# Side chains at the interface of an antibody Fv and a PqqD family protein

The target, a PqqD family protein from Pseudomonadota: MQLSDRFAVSADVVAREVGGEMVLLDLSSGQYFGLDPVGGRIWELLAEGPRELAELCDSVEAEFEAPRDRIEADLLALAKQLKDQDLIVAA

The starting antibody Fv: VH: QVQLVQSGAEVKKPGSSVKVSCKASGGSISNSVVHWVRQAPGQGLEWMGGILPIFDLIDYNQRFKGRVTITADESTSTAYMELSSLRSEDTAVYYCARTKVGDSILGPMQYWGQGTLVTVSS VL: DIVMTQTPLSLSVTPGQPASISCRSSQSLVASNGENRLHWYLQKPGQSPQLLIYFASNRASGVPDRFSGSGSGTDFTLKISRVEAEDVGVYYCMQSIQNPRTFGQGTKLEIK

The predicted pose of the binder on its target:
């Protein structure tokens, strides 16, 4: 997985913010998944349309105080988790 | 322990409507699917529809062609099923049933109400 | 709609003997995570249905271990190793892979 990789949200996933966190439901598996506020923001950006992970890093860097290398590492880890659960797909 | 308590039996005339309630006594209904299933006398089980309140996701069996309306009131932990344009063939026991909170929406109907007899007589 | 076909539709069993009920679906019941979305219910006379087996092979809480489920894809079996008098009722399989949820026709189990 690289920062140049491009992803879209799965068409089978619905999302809703509850109590400051994002709750995802994969309609095809019937499973729930939770995202913290930063992960929820990343999901909102992906829900607007397909994006490269580097573009998501740019957005997180603009909105949150954190070193770029930390943002990149955390976003790559999150994207891998989401892809492994079929919540995002290669675009 | 989760319990589903349904409203009492009803006798209705053809062409009228019935609204059956289903109250969860052991917690919220927001995070689980509430299903409605009916059973005509001597017959099998027929799914009518279901609601997942947290996502406001509602789906109906197309066999009822818009005669069924399913709603939920999260503040009272109560789901409702309304069947309109009643016919004699709608005479049945109507059940609410619920998946376990936090489980897959593709899971079983684990908790069942006691059933509500609706009799449609001309 | 997924058609669920149960065989036999009726069983008469001597107490202590085994029983077996087949359920076949018109489409695969395997979800994207590999789980079979097939469940078994018992409706005892005058009662609501009660869950026996979920996801093809898991016993629900409080269900005796003489009940077992097996199968995958489109072909499923409920077995009772030793039928007891309290097992009388109608057995239904149900798929939850898609809407509408659909049930088999039911298998009525009676004691001979």
């Amino acid at each position: 997985m690289q920062l140049s990789d491009r992803f879209a949200v799965s068409a089978d996933v619905v999302a809703r913010e509850v109590g400051g966190e994002m709750v995802l439901l994969d309609l095809s598996s019937g499973q729930y998944f939770g995202l913290d506020p930063v992960g929820g923001r990343i999901w909102e950006l992906l829900a607007e349309g397909p994006r490269e992970l580097a573009e998501l890093c740019d957005s997180v860097e603009a909105e949150f105080e954190a070193p770029r290398d930390r943002i990149e590492a955390d976003l790559l880890a999150l994207a891998k988790q989401l892809k492994d659960q079929d919540l995002i797909v290669a675009a | 322990q989760v319990q589903l308590v349904q409203s009492g039996a009803e006798v209705k005339k053809p062409g009228s409507s019935v609204k059956v309630s289903c109250k969860a006594s052991g917690g919220s209904i927001s995070n689980s699917v509430v299903h409605w299933v009916r059973q005509a006398p001597g017959q099998g089980l027929e799914w009518m529809g279901g609601i997942l309140p947290i996502f406001d996701l509602i789906d109906y069996n197309q066999r009822f062609k818009g005669r069924v309306t399913i709603t939920a009131d999260e503040s009272t932990s109560t789901a409702y099923m309304e069947l309109s344009s009643l016919r004699s063939e709608d005479t049945a026991v109507y059940y609410c049933a619920r998946t376990k909170v936090g489980d897959s929406i593709l899971g079983p109907m684990q908790y069942w109400g006691q059933g509500t007899l609706v009799t449609v007589s001309s | 709609d997924i058609v669920m076909t149960q065989t036999p539709l009726s069983l008469s069993v001597t107490p202590g003997q085994p029983a077996s009920i087949s359920c076949r679906s018109s489409q695969s019941l395997v979800a994207s995570n590999g789980e079979n979305r097939l469940h078994w219910y018992l409706q005892k006379p005058g009662q609501s249905p009660q869950l026996l087996i979920y996801f093809a092979s898991n016993r629900a809480s409080g269900v005796p271990d003489r009940f077992s489920g097996s199968g995958s894809g489109t072909d499923f079996t409920l077995k009772i190793s030793r039928v007891e008098a309290e097992d009388v009722g109608v057995y239904y399989c149900m798929q939850s892979i898609q809407n509408p949820r659909t049930f088999g026709q039911g298998t009525k189990l009676e004691i001979k």

The site comprises strand residues Val14 to Arg16, Val18, Val23 to Leu25 and Gly30 to Tyr32, plus a loop from Leu27 to Ser29. Antibody residues carry H: or L: for the heavy or light chain, and target residues have no prefix. Numbering is sequential along each chain.

All structures and binding effects here are computed, not measured. Each mutant is made from the parent sequence, meaning the best design so far.

## 1. H:Ile105 to Trp

H:Ile105, in CDR-H3, rests against Leu25, Gly30 and Tyr32 and shares a backbone hydrogen bond with Gly30. Compared with the parent sequence, the Trp mutant shows a predicted loss of affinity. No reliable bound structure emerges, so crowding by the large indole is only a possible reason.

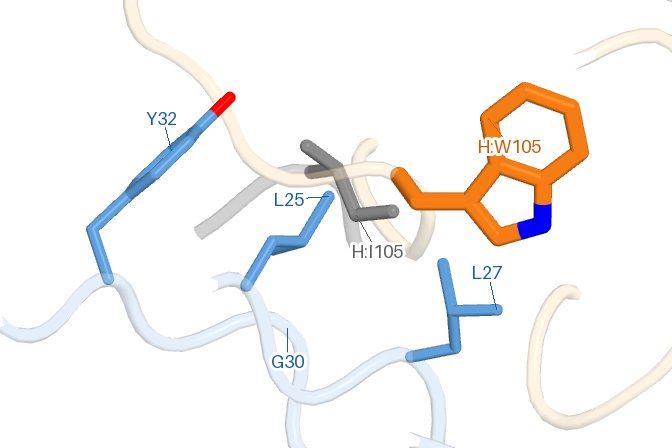
H:Ile105 to Trp, with the old side chain gray, the new one orange, and target residues Leu25, Leu27, Gly30 and Tyr32 blue. Here and below, any dashes link polar atoms that lie close in one sampled model; the text counts only contacts that most of the models share.

## 2. H:Ser104 to Gln

Neighbouring H:Ser104 lies against Gly30 and hydrogen-bonds to the backbones of Ser29 and Gly30. The computed outcome of Gln is a loss of binding. Its placement is uncertain, but Gln may be too long for a position so near the target backbone.

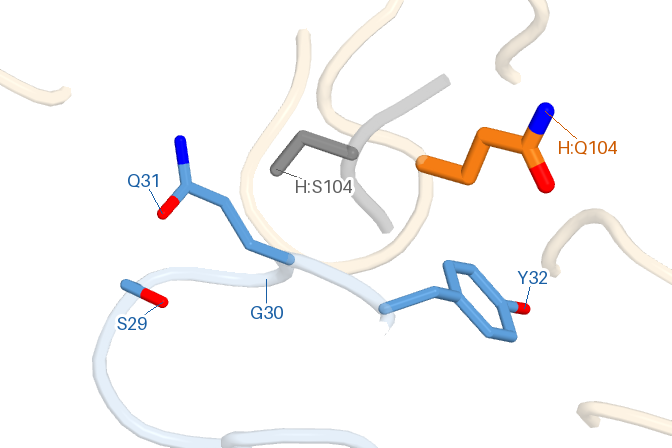
H:Ser104 to Gln, with target Ser29, Gly30, Gln31 and Tyr32.

## 3. H:Leu52 to Phe and H:Phe55 to Trp

In CDR-H2, H:Leu52 grazes Leu25 and Tyr32, while H:Phe55 covers Val14, Ala15, Arg16, Val23, Leu25 and Tyr32. Together the mutations compromise predicted affinity. The complex cannot be modelled with confidence. Both side chains grow, and either could be responsible.

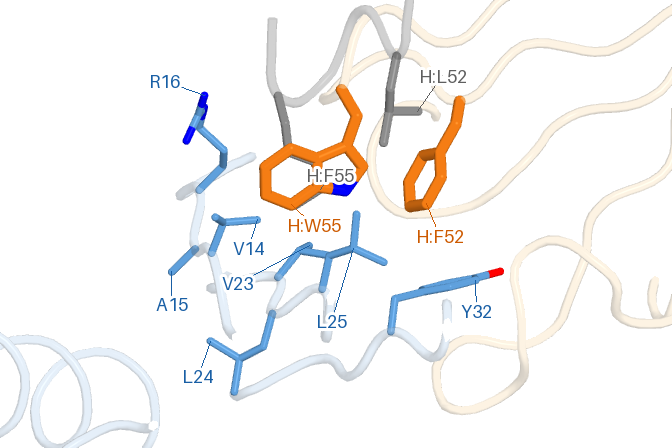
H:Leu52 to Phe and H:Phe55 to Trp, with target residues including Val14, Arg16, Val23, Leu25 and Tyr32.

## 4. H:Leu106 to Phe

H:Leu106, in CDR-H3, contacts Ser29 and Gly30. The expectation is that Phe greatly strengthens binding, and this mutant becomes the parent sequence.

The ring keeps both contacts and reaches Leu27, plausibly burying more nonpolar surface on the loop. Elsewhere, H:Ile54 gains Val23 and L:Arg37 bonds to the Ser28 backbone. Hydrogen bonds disappear between H:Asn31 and Tyr32, H:Ser104 and Gly30, and L:Ser32 and Ser28, which suggests that better packing can outweigh lost polar contacts.

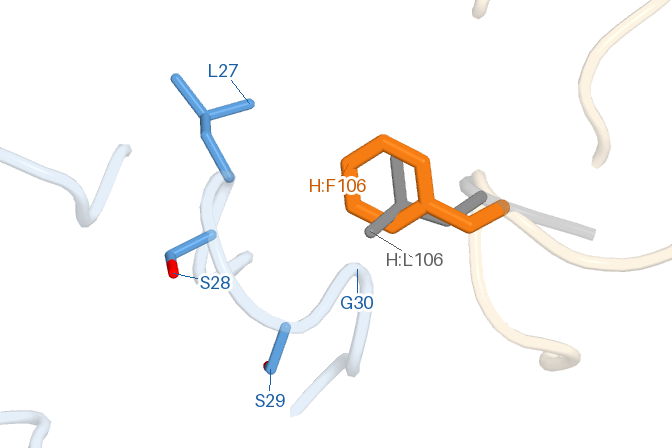
H:Leu106 to Phe, with target Leu27, Ser28, Ser29 and Gly30.

## 5. H:Ile105 to Leu

This mutation replaces the Ile touching Leu25, Gly30 and Tyr32 with its isomer. Relative to the parent sequence, the mutant shows lower predicted affinity.

Leu holds on to Gly30, including the backbone bond, but loses Leu25 and Tyr32, and H:Phe106 leaves Leu27. Since size is unchanged, the position of the side-chain branch probably matters.

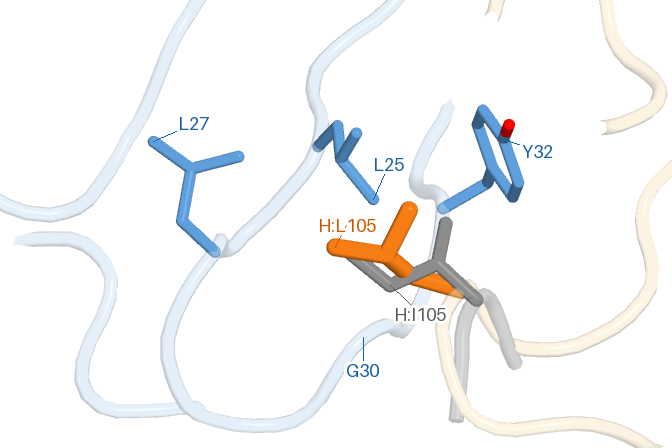
H:Ile105 to Leu, with target Leu25, Leu27, Gly30 and Tyr32.

## 6. H:Ile54 to Glu and L:Arg37 to Ser

H:Ile54, in CDR-H2, touches Val18 and Val23, and its backbone bonds to Arg16. L:Arg37, in CDR-L1, bonds to the Ser28 backbone. The modelled outcome of the pair is weaker binding.

Glu only brushes Arg16, forming no salt bridge, and Ser makes no lasting target contact. Both positions give up interactions, so the loss cannot be assigned to either alone.

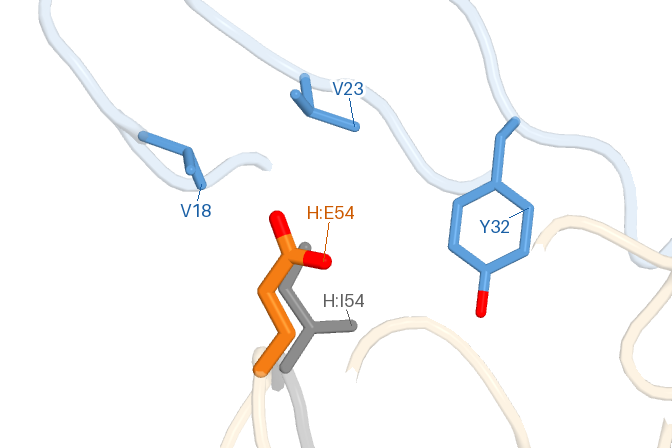
H:Ile54 to Glu, with target Val18, Val23 and Tyr32.

## 7. H:Leu52 to Trp

In the parent sequence, H:Leu52 now leans on Tyr32. The Trp mutation severely compromises predicted affinity. There is no dependable structure to inspect, though the space beside Tyr32 may be too tight for an indole.

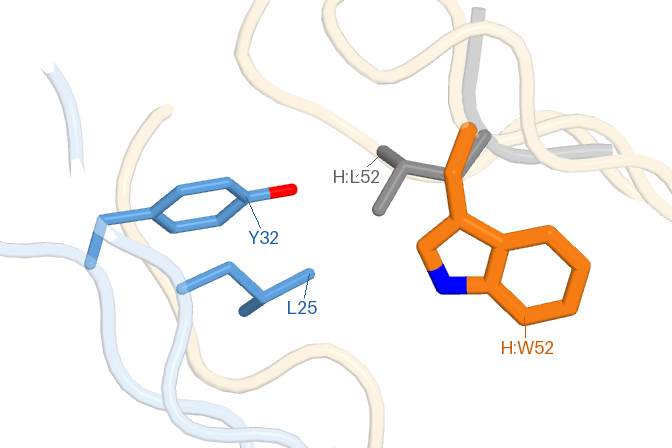
H:Leu52 to Trp, with target Leu25 and Tyr32.

## 8. H:Asn31 to Leu and H:Val101 to Ala

H:Asn31, in CDR-H1, scarcely reaches Tyr32, and H:Val101, in CDR-H3, has no persistent target contact. The prediction is that the pair strengthens binding, and both mutations are carried forward.

Leu lies against Tyr32 and bonds to it through its own backbone, while H:Ser104 loses its bond to Ser29. Ala stays out of regular contact. A nonpolar side chain beside the aromatic ring is a plausible benefit, but this mutant does not separate the two mutations.

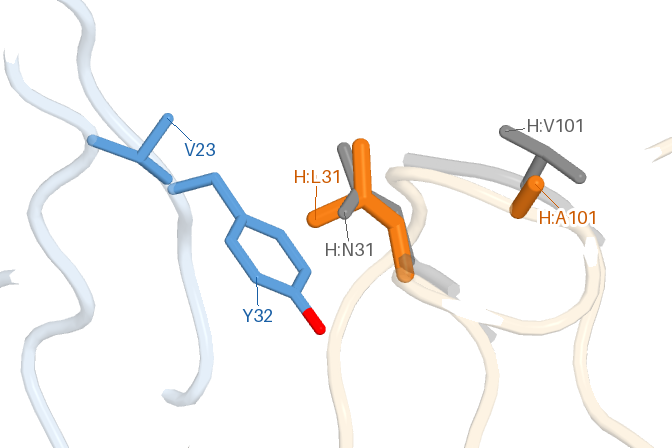
H:Asn31 to Leu and H:Val101 to Ala, with target Val23 and Tyr32.

## 9. H:Leu52 to Arg and H:Gly102 to Trp

H:Leu52 now only skims Leu25 and Tyr32, and H:Gly102, in CDR-H3, just reaches Tyr32. Compared with the parent sequence, the double mutant shows a large predicted loss of affinity.

Trp spreads over Tyr32, Phe33 and Gly34, Arg makes only glancing contact, and H:Leu31 loses its bond to Tyr32. Added contact is evidently no guarantee. The cost might come from a charge beside nonpolar surface, from losing glycine's flexibility, or from both.

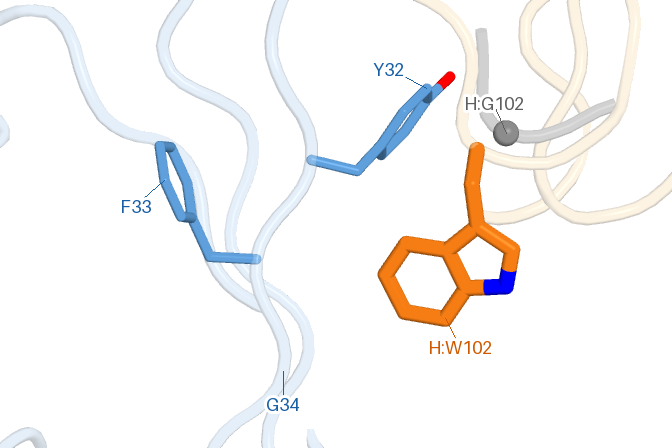
H:Gly102 to Trp, with target Tyr32, Phe33 and Gly34.

## 10. H:Phe55 to Leu

Here H:Phe55 spans Val14, Ala15, Arg16, Val23 and Leu25. The computed outcome of Leu is a large loss of binding. Leu retains Ala15, Arg16 and Leu25 but misses both valines. Hydrophobicity alone seems insufficient on a patch that suits the breadth of a phenyl ring.

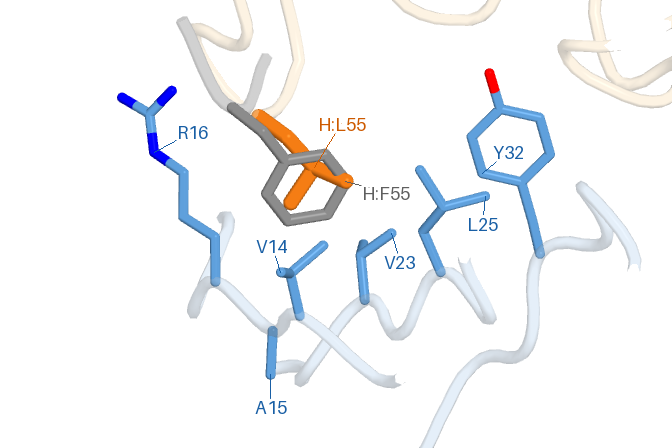
H:Phe55 to Leu, with target Val14, Ala15, Arg16, Val23, Leu25 and Tyr32.

## 11. H:Ile105 to Phe

H:Ile105 still sits against Leu25, Gly30 and Tyr32. The Phe mutation sharply reduces predicted affinity.

Phe keeps Leu25, Gly30 and the backbone bond but trades Tyr32 for Leu27, and H:Leu31 loses its bond to Tyr32. As with Leu at this position, a different nonpolar shape appears to fit poorly beside Tyr32.

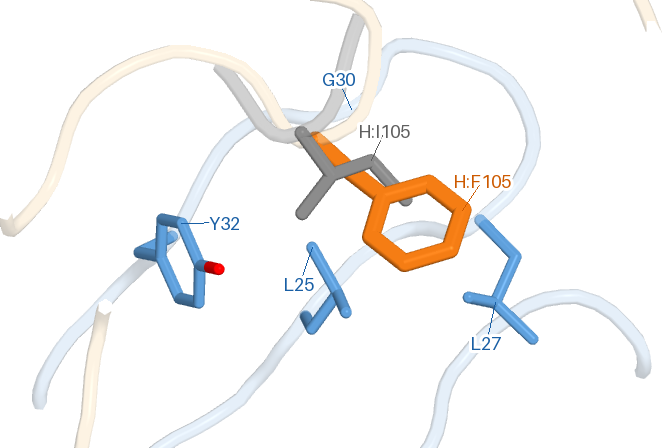
H:Ile105 to Phe, with target Leu25, Leu27, Gly30 and Tyr32.

## 12. H:Ile54 to Asp

H:Ile54 contacts Val18 and Val23, with its backbone bonded to Arg16. Asp is expected to strengthen binding, and it joins the parent sequence.

Asp keeps only Val18. H:Leu31 gains Val18 and Val23 while losing its hydrogen bond to Tyr32, and H:Leu52 settles against Tyr32. The smaller residue may make room for H:Leu31. Its charge might also suit nearby Arg16, although no salt bridge appears. The longer Glu of mutant 6 comes with a second mutation, so it offers no clean comparison.

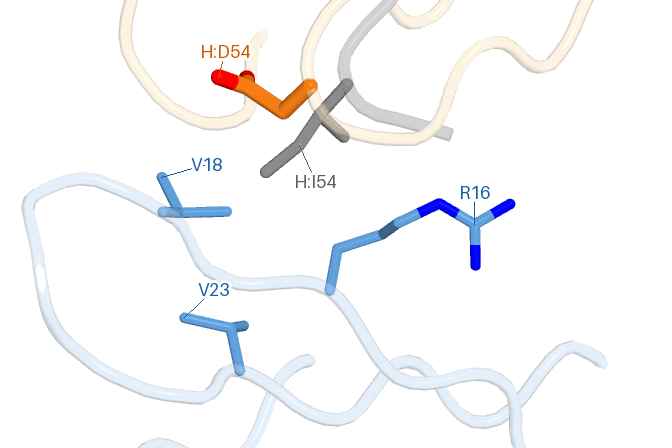
H:Ile54 to Asp, with target Arg16, Val18 and Val23.

## 13. H:Phe55 to Asp

H:Phe55 now covers Val14, Ala15, Arg16, Val23, Leu25 and Tyr32, and its backbone bonds to Arg16. Against the parent sequence, the Asp mutant shows a steep fall in predicted affinity.

Asp forms a salt bridge with Arg16, but all the ring's packing is gone, as are the hydrogen bonds to Ser28 and Ser29. An ion pair apparently cannot replace this much nonpolar contact.

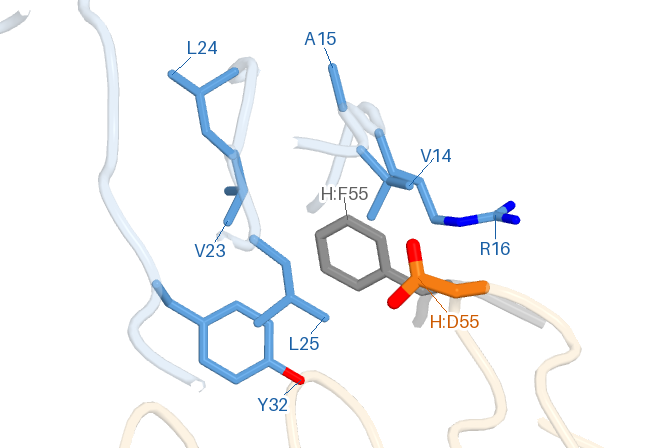
H:Phe55 to Asp, with target residues including Val14, Arg16, Val23, Leu25 and Tyr32.

## 14. H:Ile105 to Pro and L:Asn99 to Leu

H:Ile105 combines contacts to Leu25, Gly30 and Tyr32 with its backbone bond to Gly30. L:Asn99, in CDR-L3, has no regular target partner. The modelled outcome is a large loss of binding.

Pro touches the same residues but, lacking an amide hydrogen, cannot donate a backbone hydrogen bond. The Gly30 bond disappears, and H:Leu31 leaves Val18 and Val23. L:Leu99 gains no lasting contact, though an indirect effect remains possible.

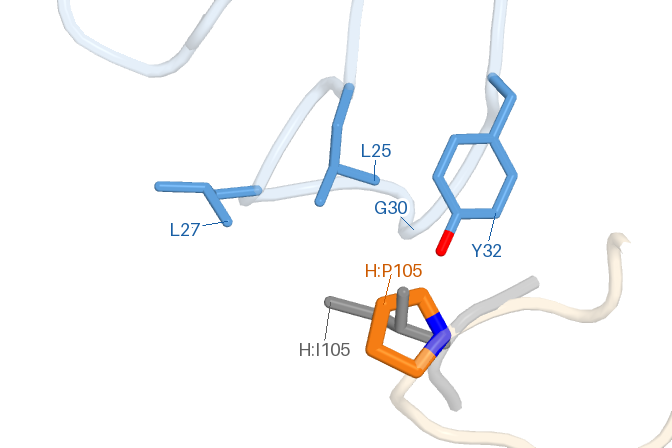
H:Ile105 to Pro, with target Leu25, Leu27, Gly30 and Tyr32.

## 15. H:Leu31 to Asn

H:Leu31 contacts Val18, Val23 and Tyr32, and this mutation restores the starting residue. It severely compromises predicted affinity.

Asn touches Tyr32 and bonds to it through the backbone but misses both valines, and H:Asp54 also loses Val18. This single mutation isolates the value of Leu in the current parent sequence, probably as a nonpolar cover for the valines.

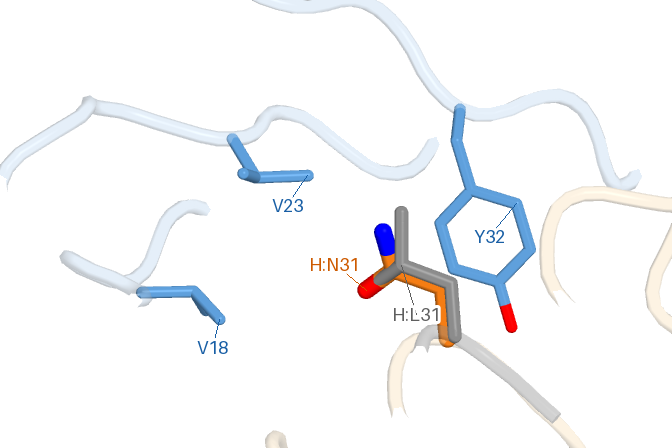
H:Leu31 to Asn, with target Val18, Val23 and Tyr32.

## 16. H:Ile105 to Pro

Here Pro alone replaces the Ile that contacts Leu25, Gly30 and Tyr32 and bonds to the Gly30 backbone. The prediction is that it greatly weakens binding.

Again the local packing survives and the bond does not. H:Leu31 also loses Val23, H:Leu52 loses Tyr32, and H:Asp54 loses Val18. Pro is thus sufficient for a large loss, probably through the missing bond and a constrained loop.

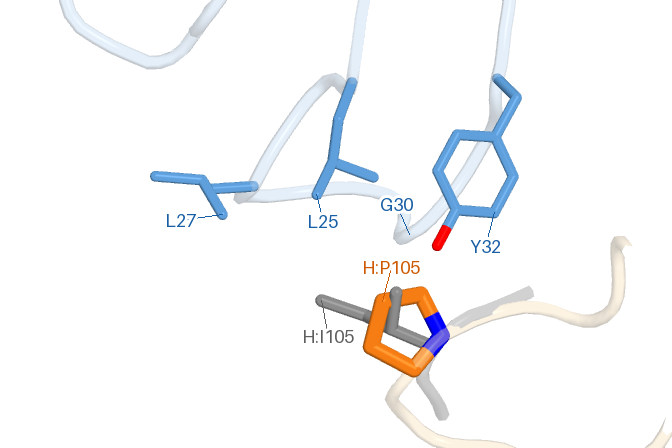
H:Ile105 to Pro, with target Leu25, Leu27, Gly30 and Tyr32.

## What the predictions favor

Mutant 12 ranks best overall, with far stronger predicted binding than the start. It carries H:Asn31 to Leu, H:Ile54 to Asp, H:Val101 to Ala and H:Leu106 to Phe.

Its sequence: VH: QVQLVQSGAEVKKPGSSVKVSCKASGGSISLSVVHWVRQAPGQGLEWMGGILPDFDLIDYNQRFKGRVTITADESTSTAYMELSSLRSEDTAVYYCARTKAGDSIFGPMQYWGQGTLVTVSS VL: DIVMTQTPLSLSVTPGQPASISCRSSQSLVASNGENRLHWYLQKPGQSPQLLIYFASNRASGVPDRFSGSGSGTDFTLKISRVEAEDVGVYYCMQSIQNPRTFGQGTKLEIK

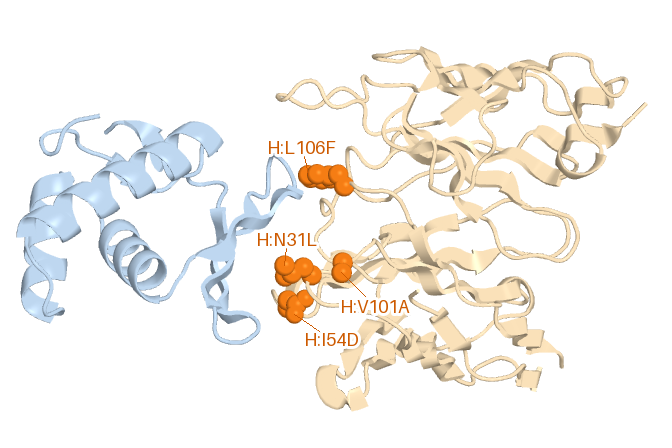
The whole final complex, with the target pale blue, the binder pale orange and side chains that differ from the start as orange spheres.

The confidently modelled interface rests mainly on closely fitted nonpolar residues of the heavy chain. The predictions favor a phenyl ring at H:55 across the strands, Leu at H:31 over Val18, Val23 and Tyr32, and Phe at H:106 reaching Leu27. At H:105 they favor beta-branched Ile, which meets Leu25 and Tyr32 while its backbone bonds to Gly30.

Around this core they favor a short Asp at H:54, Leu at H:52 beside Tyr32, and a small Ser at H:104 bonding to the Ser29 backbone. L:Arg37 bonds to the Ser28 backbone, although its separate contribution, like that of H:Ala101, is untested.

The predictions argue against Trp at H:52, Gln at H:104, Asn at H:31, and Leu, Phe, Trp or Pro at H:105. They also disfavor giving up the ring at H:55, even in exchange for a salt bridge.